# Antibody swaps against translation initiation factor IF-1

The binder covers a patch of Verrucomicrobiota IF-1 made of short strand segments, the N-terminal tail and nearby loops. This surface mixes hydrophobic side chains, acidic groups and exposed backbone. All structures and binding effects described here are computed, not measured.

Target: MSRPGHIEEDGIVCEVRSECVCVVQLANGHKLWAGISRRDAGKQRLAVGDRVRVEISVYDVSRGRIVMPVRRETSDDI

Starting antibody Fv: VH: EVQLQESGPSLVKPSQTLSLTCSVTGDSITNNVWSWIRKFPGNKLEYMGYISFNGETEYHPSLKSRISITRDTSKNQHYLQLSSVTTEDTATYYCANLNYGYWGEGTLVTVSA VL: DIVLTQSPATLSVTPGDSVSLSCRASQSVRTALHWYQQKSHESPRLLIKYATILLSGIPSRFSGSGSGTDFTLSINSVETEDFGMYFCQQSDSFLLTFGGGTKLEIK

Predicted complex (target, then binder):
Amino acid sequence: MSRPGHIEEDGIVCEVRSECVCVVQLANGHKLWAGISRRDAGKQRLAVGDRVRVEISVYDVSRGRIVMPVRRETSDDI
Amino acid sequence: EVQLQESGPSLVKPSQTLSLTCSVTGDSITNNVWSWIRKFPGNKLEYMGYISFNGETEYHPSLKSRISITRDTSKNQHYLQLSSVTTEDTATYYCANLNYGYWGEGTLVTVSA
Amino acid sequence: DIVLTQSPATLSVTPGDSVSLSCRASQSVRTALHWYQQKSHESPRLLIKYATILLSGIPSRFSGSGSGTDFTLSINSVETEDFGMYFCQQSDSFLLTFGGGTKLEIK
């Protein structure tokens, strides 16, 4: 459930920039920088292709926060 | 280049519904968040609410019972409806994309008997 | 609601003067404070995002500083096209709110 002035959207990790920062692409093609805390990064590594949910400020859609937990996009690799 | 243009009636009678259209060119309205802001006589600006990528809305608490922001993605337009208007709703109404910092030209709406 | 108090209400200056405009928030907005210019009969123009980030196309004589509750917009050597209204706006919390404005006018 998103807080006031924020929305949650599904997206796919299309680039990993660091242990705490990645680029996520939404279904509409929009790309944004998405962050994860250092604590959460230690629990679950982000990988290109991961399906994530991001919390995005309505004032700044270029950035977001990754909502845990993260799910993998590829279903063929059980 | 993104451009926004407001349109609609400039005069509305009390108790009626104010209806405005924002026409957007240069980007798809499904790619961002689109806001309505009004400027009262005396230069006070008031944020009214937004419509987001997926059509979600959030409104100013004092307007929540009489405001509606909607969209038509095939026309690349979004809309403001404000019901039960009074003379205190007289203002210049802007549509805006706050992420780009782009605002429409604004349209003055006068509420008068 | 977060109240933004701008001061002074009016600044009268001669072109070439350097000025500072103040915006004070009733509670911390961190760095989520933005500055707009609005000239007569025009729409607001975004100058600075997130307290310090100058938008593309805005002259370098404009700068912003501050965080938390106290913010400043500075104009180094005011030019004739700079006269008009200046507003701050916060986006730390919904509802988004605006300051009452500072009028920059020719002396």

HC and LC mark the binder's heavy and light chains, numbered sequentially along each chain rather than by an antibody scheme. Each mutant is built on, and compared with, the best design so far.

## 1. HC E58Y + HC N99L

Once HC E58Y + HC N99L is introduced, the antibody becomes a weaker predicted binder. HC E58 hydrogen-bonds to the backbone of target G5, and HC N99 to that of target V58, D60 and V61. The mutant cannot be placed reliably, but leucine's side chain could not make such bonds.

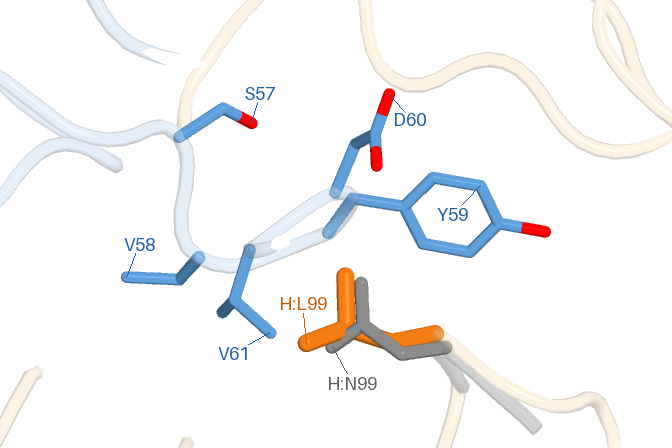
HC N99L overlaid on the earlier pose near target S57 to V61, with the old side chain gray, the new one orange and target residues blue. Each close-up shows one of several predicted models, with close polar atoms joined by dashes; the text goes by what most predictions agree on, which may be fewer bonds.

## 2. HC L98K + LC S91G

Under HC L98K + LC S91G, predicted binding is worse. Both original residues lie against target Y59. The new pose is uncertain, though adding a charge and removing a side chain could each spoil the ring's surroundings.

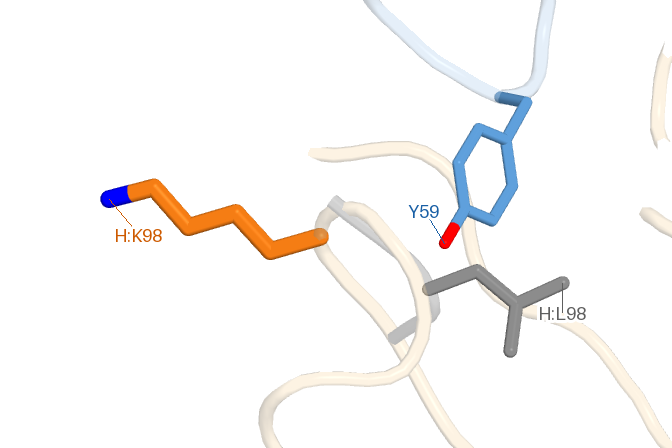
HC L98K overlaid on the earlier pose beside target Y59.

## 3. HC N54Q

Against the target, HC N54Q makes for an essentially unchanged binder in the model. The CDR-H2 asparagine hydrogen-bonds to target E9, whereas the longer glutamine only grazes it, and HC E56 now lies near that like charge. These contacts do not explain the tie. HC N54 stays.

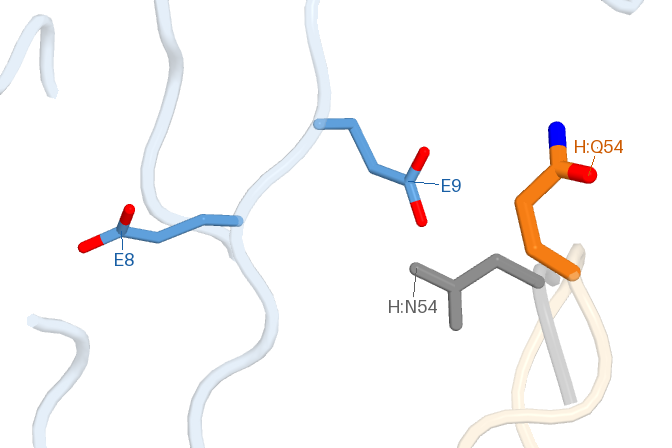
HC N54Q with target E8 and E9.

## 4. HC T30S + HC V33L

With HC T30S + HC V33L, the modelled complex seems more loosely bound. In CDR-H1, HC T30 makes a backbone hydrogen bond with target N28, and HC V33 meets target V58. Serine could keep a backbone bond, so leucine's bulk is a suspect, but no dependable pose confirms it.

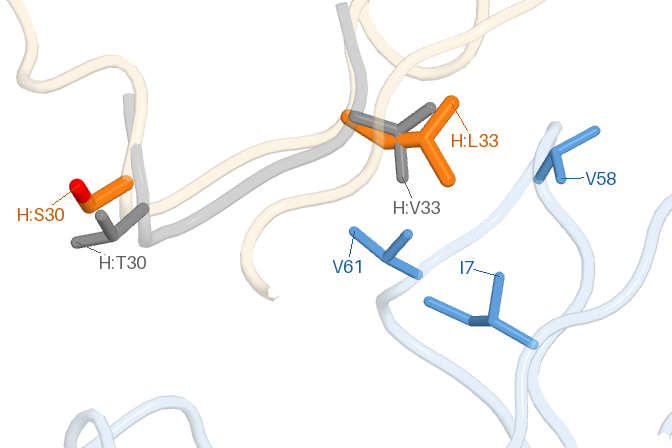
HC T30S + HC V33L near target I7, V58 and V61.

## 5. HC T30S + HC F53G

Mutant HC T30S + HC F53G is predicted to lower affinity. The HC F53 ring spans target I7, E9, L26 and V61, a largely hydrophobic patch that glycine would presumably leave uncovered. The pose is unresolved, and the two swaps' effects cannot be separated.

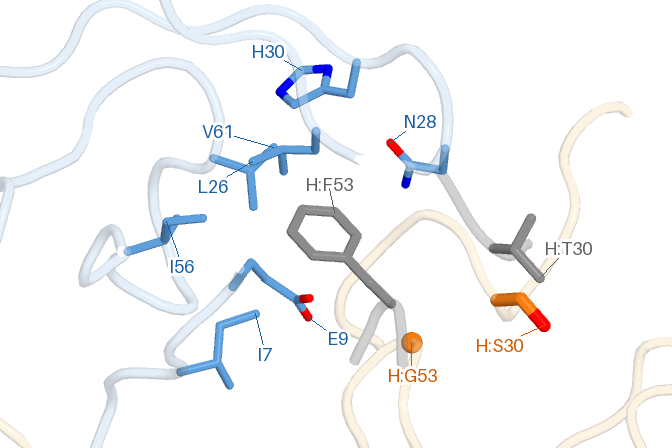
HC T30S + HC F53G near target I7, E9, L26, N28 and V61.

## 6. LC Q89L + LC S91F

Following LC Q89L + LC S91F, the target is expected to be bound less well. In CDR-L3, LC Q89 makes no lasting target contact, while LC S91 adjoins target Y59. Phenylalanine might crowd that tyrosine, although the model settles on no clear arrangement.

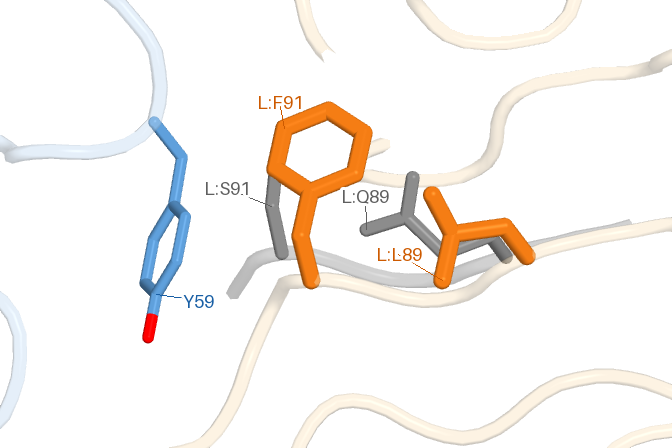
LC Q89L + LC S91F beside target Y59.

## 7. HC N32R

Once HC N32R is introduced, predicted binding weakens. The asparagine only brushes target V61, and the mutant's placement is unclear, so contacts offer little explanation. Asparagine may instead help shape CDR-H1.

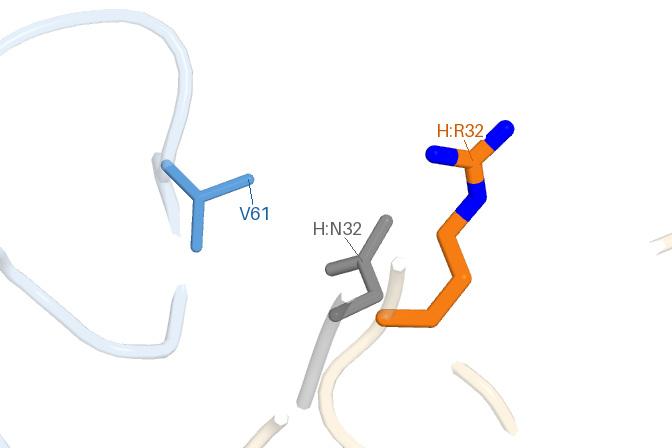
HC N32R near target V61.

## 8. HC N31Q + LC L96A

Under HC N31Q + LC L96A, predicted binding is better. HC N31 only skims target N28 and H30, but glutamine, one carbon longer, hydrogen-bonds to the N28 backbone. LC L96 hardly meets target Y59, whereas alanine nestles against it and forms a backbone hydrogen bond, perhaps because less bulk allows a closer approach. Either swap could be responsible, and both carry forward.

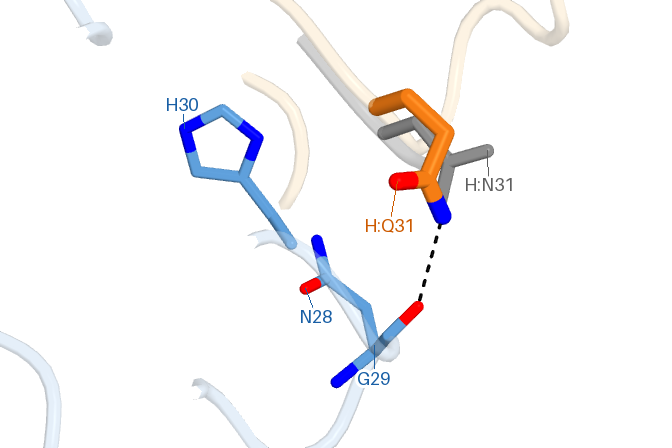
HC N31Q with target N28, G29 and H30.

## 9. LC Y50F + LC S91G

Against the target, LC Y50F + LC S91G makes for a worse predicted binder. Phenylalanine in CDR-L2 still touches target D60 but lacks the hydroxyl to hydrogen-bond with it, and glycine retains only faint contact with target S57 and Y59.

The interface also shifts. LC F94 leaves target P4 and G5, and LC R30 nears the like-charged target R3. New contacts from HC Y50 to target I7 and from LC K49 to the target Y59 backbone apparently fail to compensate.

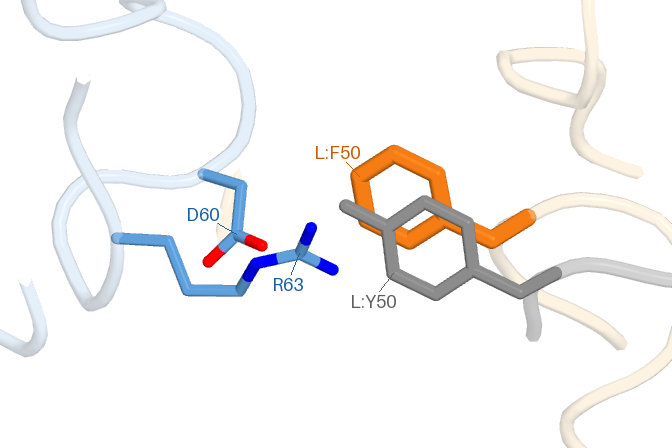
LC Y50F with target D60 and R63.

## 10. HC Y50R + HC S52T

With HC Y50R + HC S52T, the modelled complex seems far more loosely bound. HC Y50 rests on target V58, and HC S52 on target I7. No trustworthy pose emerges, but a charge and an extra methyl may fit these hydrophobic partners poorly.

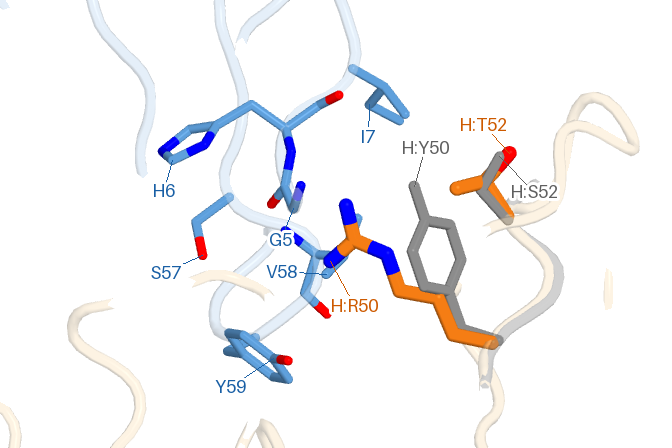
HC Y50R + HC S52T overlaid on the earlier pose near target G5 to I7 and S57 to Y59.

## 11. HC N32V + HC E58I

Mutant HC N32V + HC E58I is predicted to lower affinity sharply. It replaces a marginal neighbour of target V61 and the glutamate bonded to target G5. Isoleucine's side chain cannot make that bond, but with the pose undetermined, the size of the drop is unexplained.

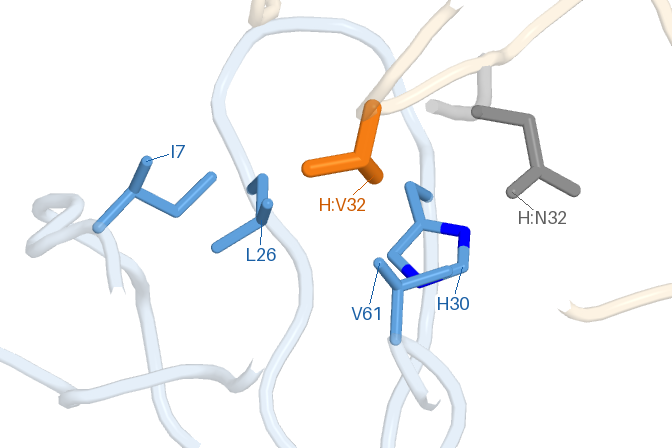
HC N32V near target I7, L26, H30 and V61.

## 12. HC E58L

Following HC E58L, the target is expected to be bound less well. Leucine keeps the contact with target P4 but loses the hydrogen bond to the target G5 backbone, and LC F94 also loses touch with G5. This lone swap suggests that glutamate anchors the tail, consistent with the tyrosine and isoleucine mutants.

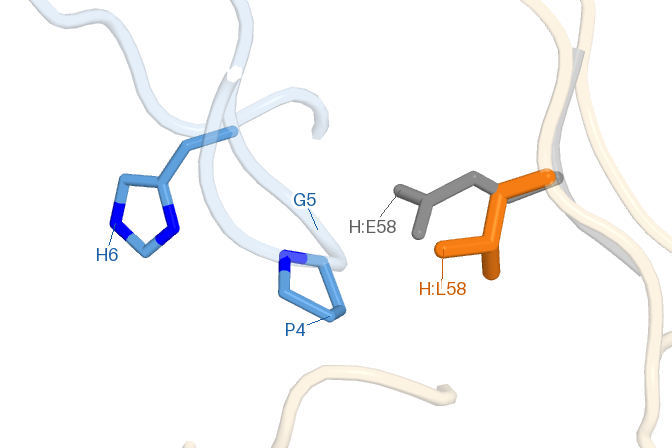
HC E58L with target P4, G5 and H6.

## 13. HC Q31L + HC F53Y

Once HC Q31L + HC F53Y is introduced, the antibody becomes a weaker predicted binder. Leucine trades the hydrogen bond to target N28 for contact with target L26, H30 and V61. Tyrosine keeps target I7 and E9 and hydrogen-bonds to E9, but gives up L26 and V61. Meanwhile HC N54 loses its own bond to E9, and HC S52 leaves I7. The new contacts seem to displace old ones rather than add to them.

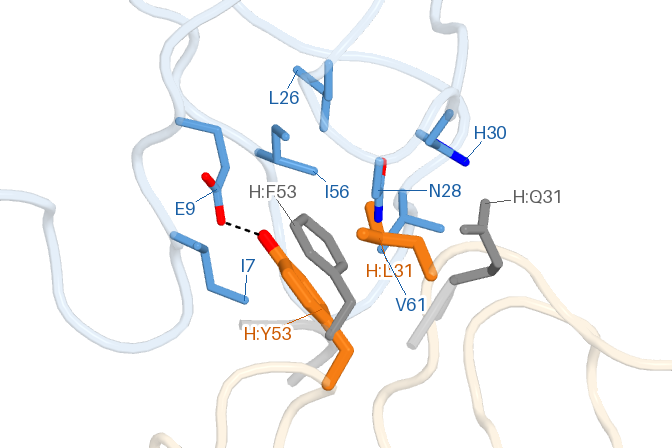
HC Q31L + HC F53Y near target I7, E9, L26, N28, H30 and V61.

## 14. HC V33I + HC F53N

Under HC V33I + HC F53N, predicted binding is much worse. The swaps enlarge the residue facing target V58 and replace the ring over target I7, L26 and V61 with a small amide. Crowding and lost hydrophobic cover are both plausible, though the binding geometry remains uncertain.

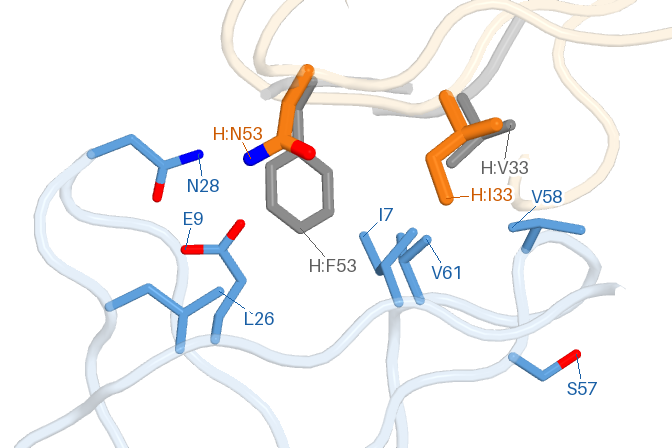
HC V33I + HC F53N overlaid on the earlier pose near target I7, E9, L26, V58 and V61.

## 15. HC E56K + LC S91T

Against the target, HC E56K + LC S91T makes for a better predicted binder. HC E56 scarcely reaches target I7. Lysine lies along it and hydrogen-bonds to target S2 and the target H6 backbone, suggesting that a long chain with a donor tip suits this spot. Threonine preserves serine's contact with target Y59. Neither swap is tested alone, and both are kept.

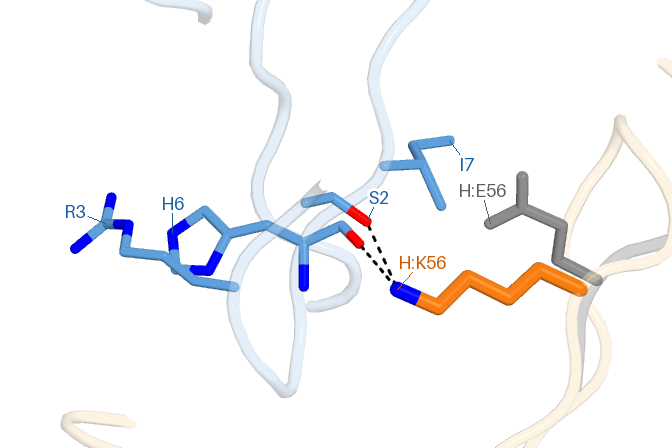
HC E56K with target S2, R3, H6 and I7.

## 16. LC S93A

With LC S93A, the modelled complex seems about as tightly bound. Serine and alanine both make only glancing contact with target Y59, so the hydroxyl probably contributes little. Serine stays.

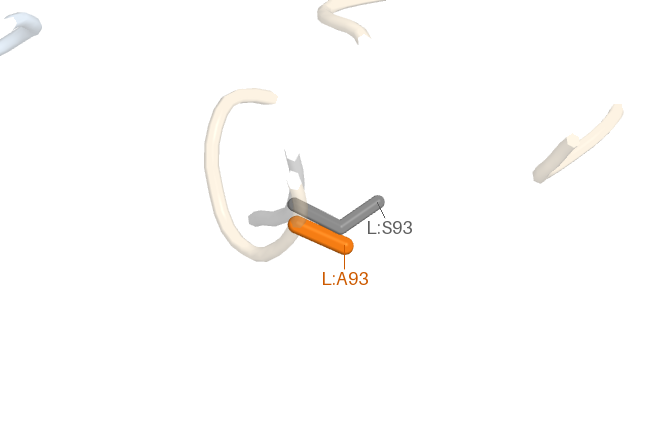
LC S93A, with no target residue close enough to be drawn.

## 17. HC S52A

Mutant HC S52A is predicted to enhance affinity, and the swap is kept. Alanine, like serine, sits against target I7, and HC N54 now touches I7 too. Removing the hydroxyl probably allows a snugger fit to this hydrophobic side chain.

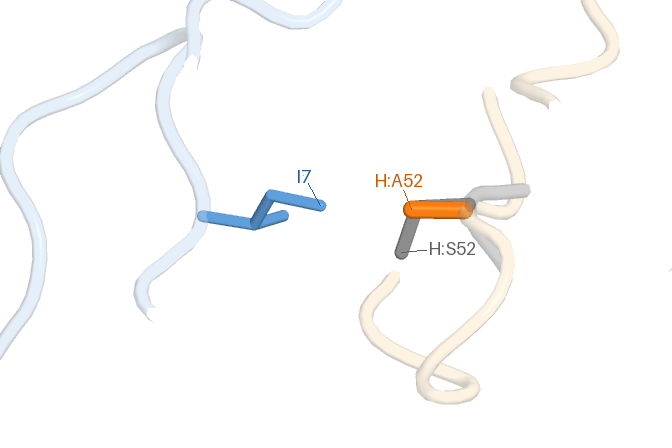
HC S52A with target I7.

## The resulting design and the target's preferences

The best design overall carries HC N31Q + HC S52A + HC E56K + LC S91T + LC L96A. Its predicted binding is far better than the starting antibody's, with moderate confidence in the modelled interface.

Final sequence: VH: EVQLQESGPSLVKPSQTLSLTCSVTGDSITQNVWSWIRKFPGNKLEYMGYIAFNGKTEYHPSLKSRISITRDTSKNQHYLQLSSVTTEDTATYYCANLNYGYWGEGTLVTVSA VL: DIVLTQSPATLSVTPGDSVSLSCRASQSVRTALHWYQQKSHESPRLLIKYATILLSGIPSRFSGSGSGTDFTLSINSVETEDFGMYFCQQTDSFLATFGGGTKLEIK

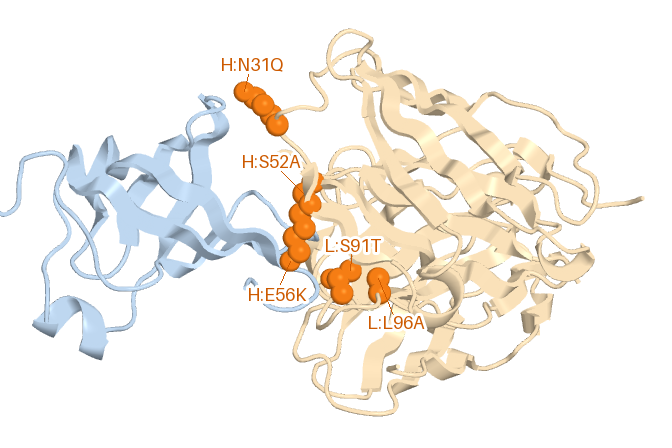
The whole final complex, with the target pale blue, the binder pale orange and side chains that differ from the start as orange spheres.

The predictions favor close nonpolar cover of target I7, L26, V58 and V61, supplied by small HC A52 and HC V33 and aromatic HC Y50 and HC F53. Around target Y59, they favor compact LC T91 and LC A96 alongside HC L98 and framework HC Y47.

Exposed target backbone appears to want polar partners: HC Q31 at N28, HC K56 at H6, HC E58 at G5, and HC N99 at V58, D60 and V61. LC Y50 offers a hydroxyl to target D60, and LC F94 covers target P4 and G5. HC positions 54 and 93 of the LC each tolerate the one conservative swap tried.

The predictions argue most directly against leucine at HC 58 and arginine at HC 32. Paired swaps also suggest avoiding replacement of HC F53, extra bulk at HC 33, glycine or phenylalanine at LC 91, and positive charge at HC 50 or HC 98.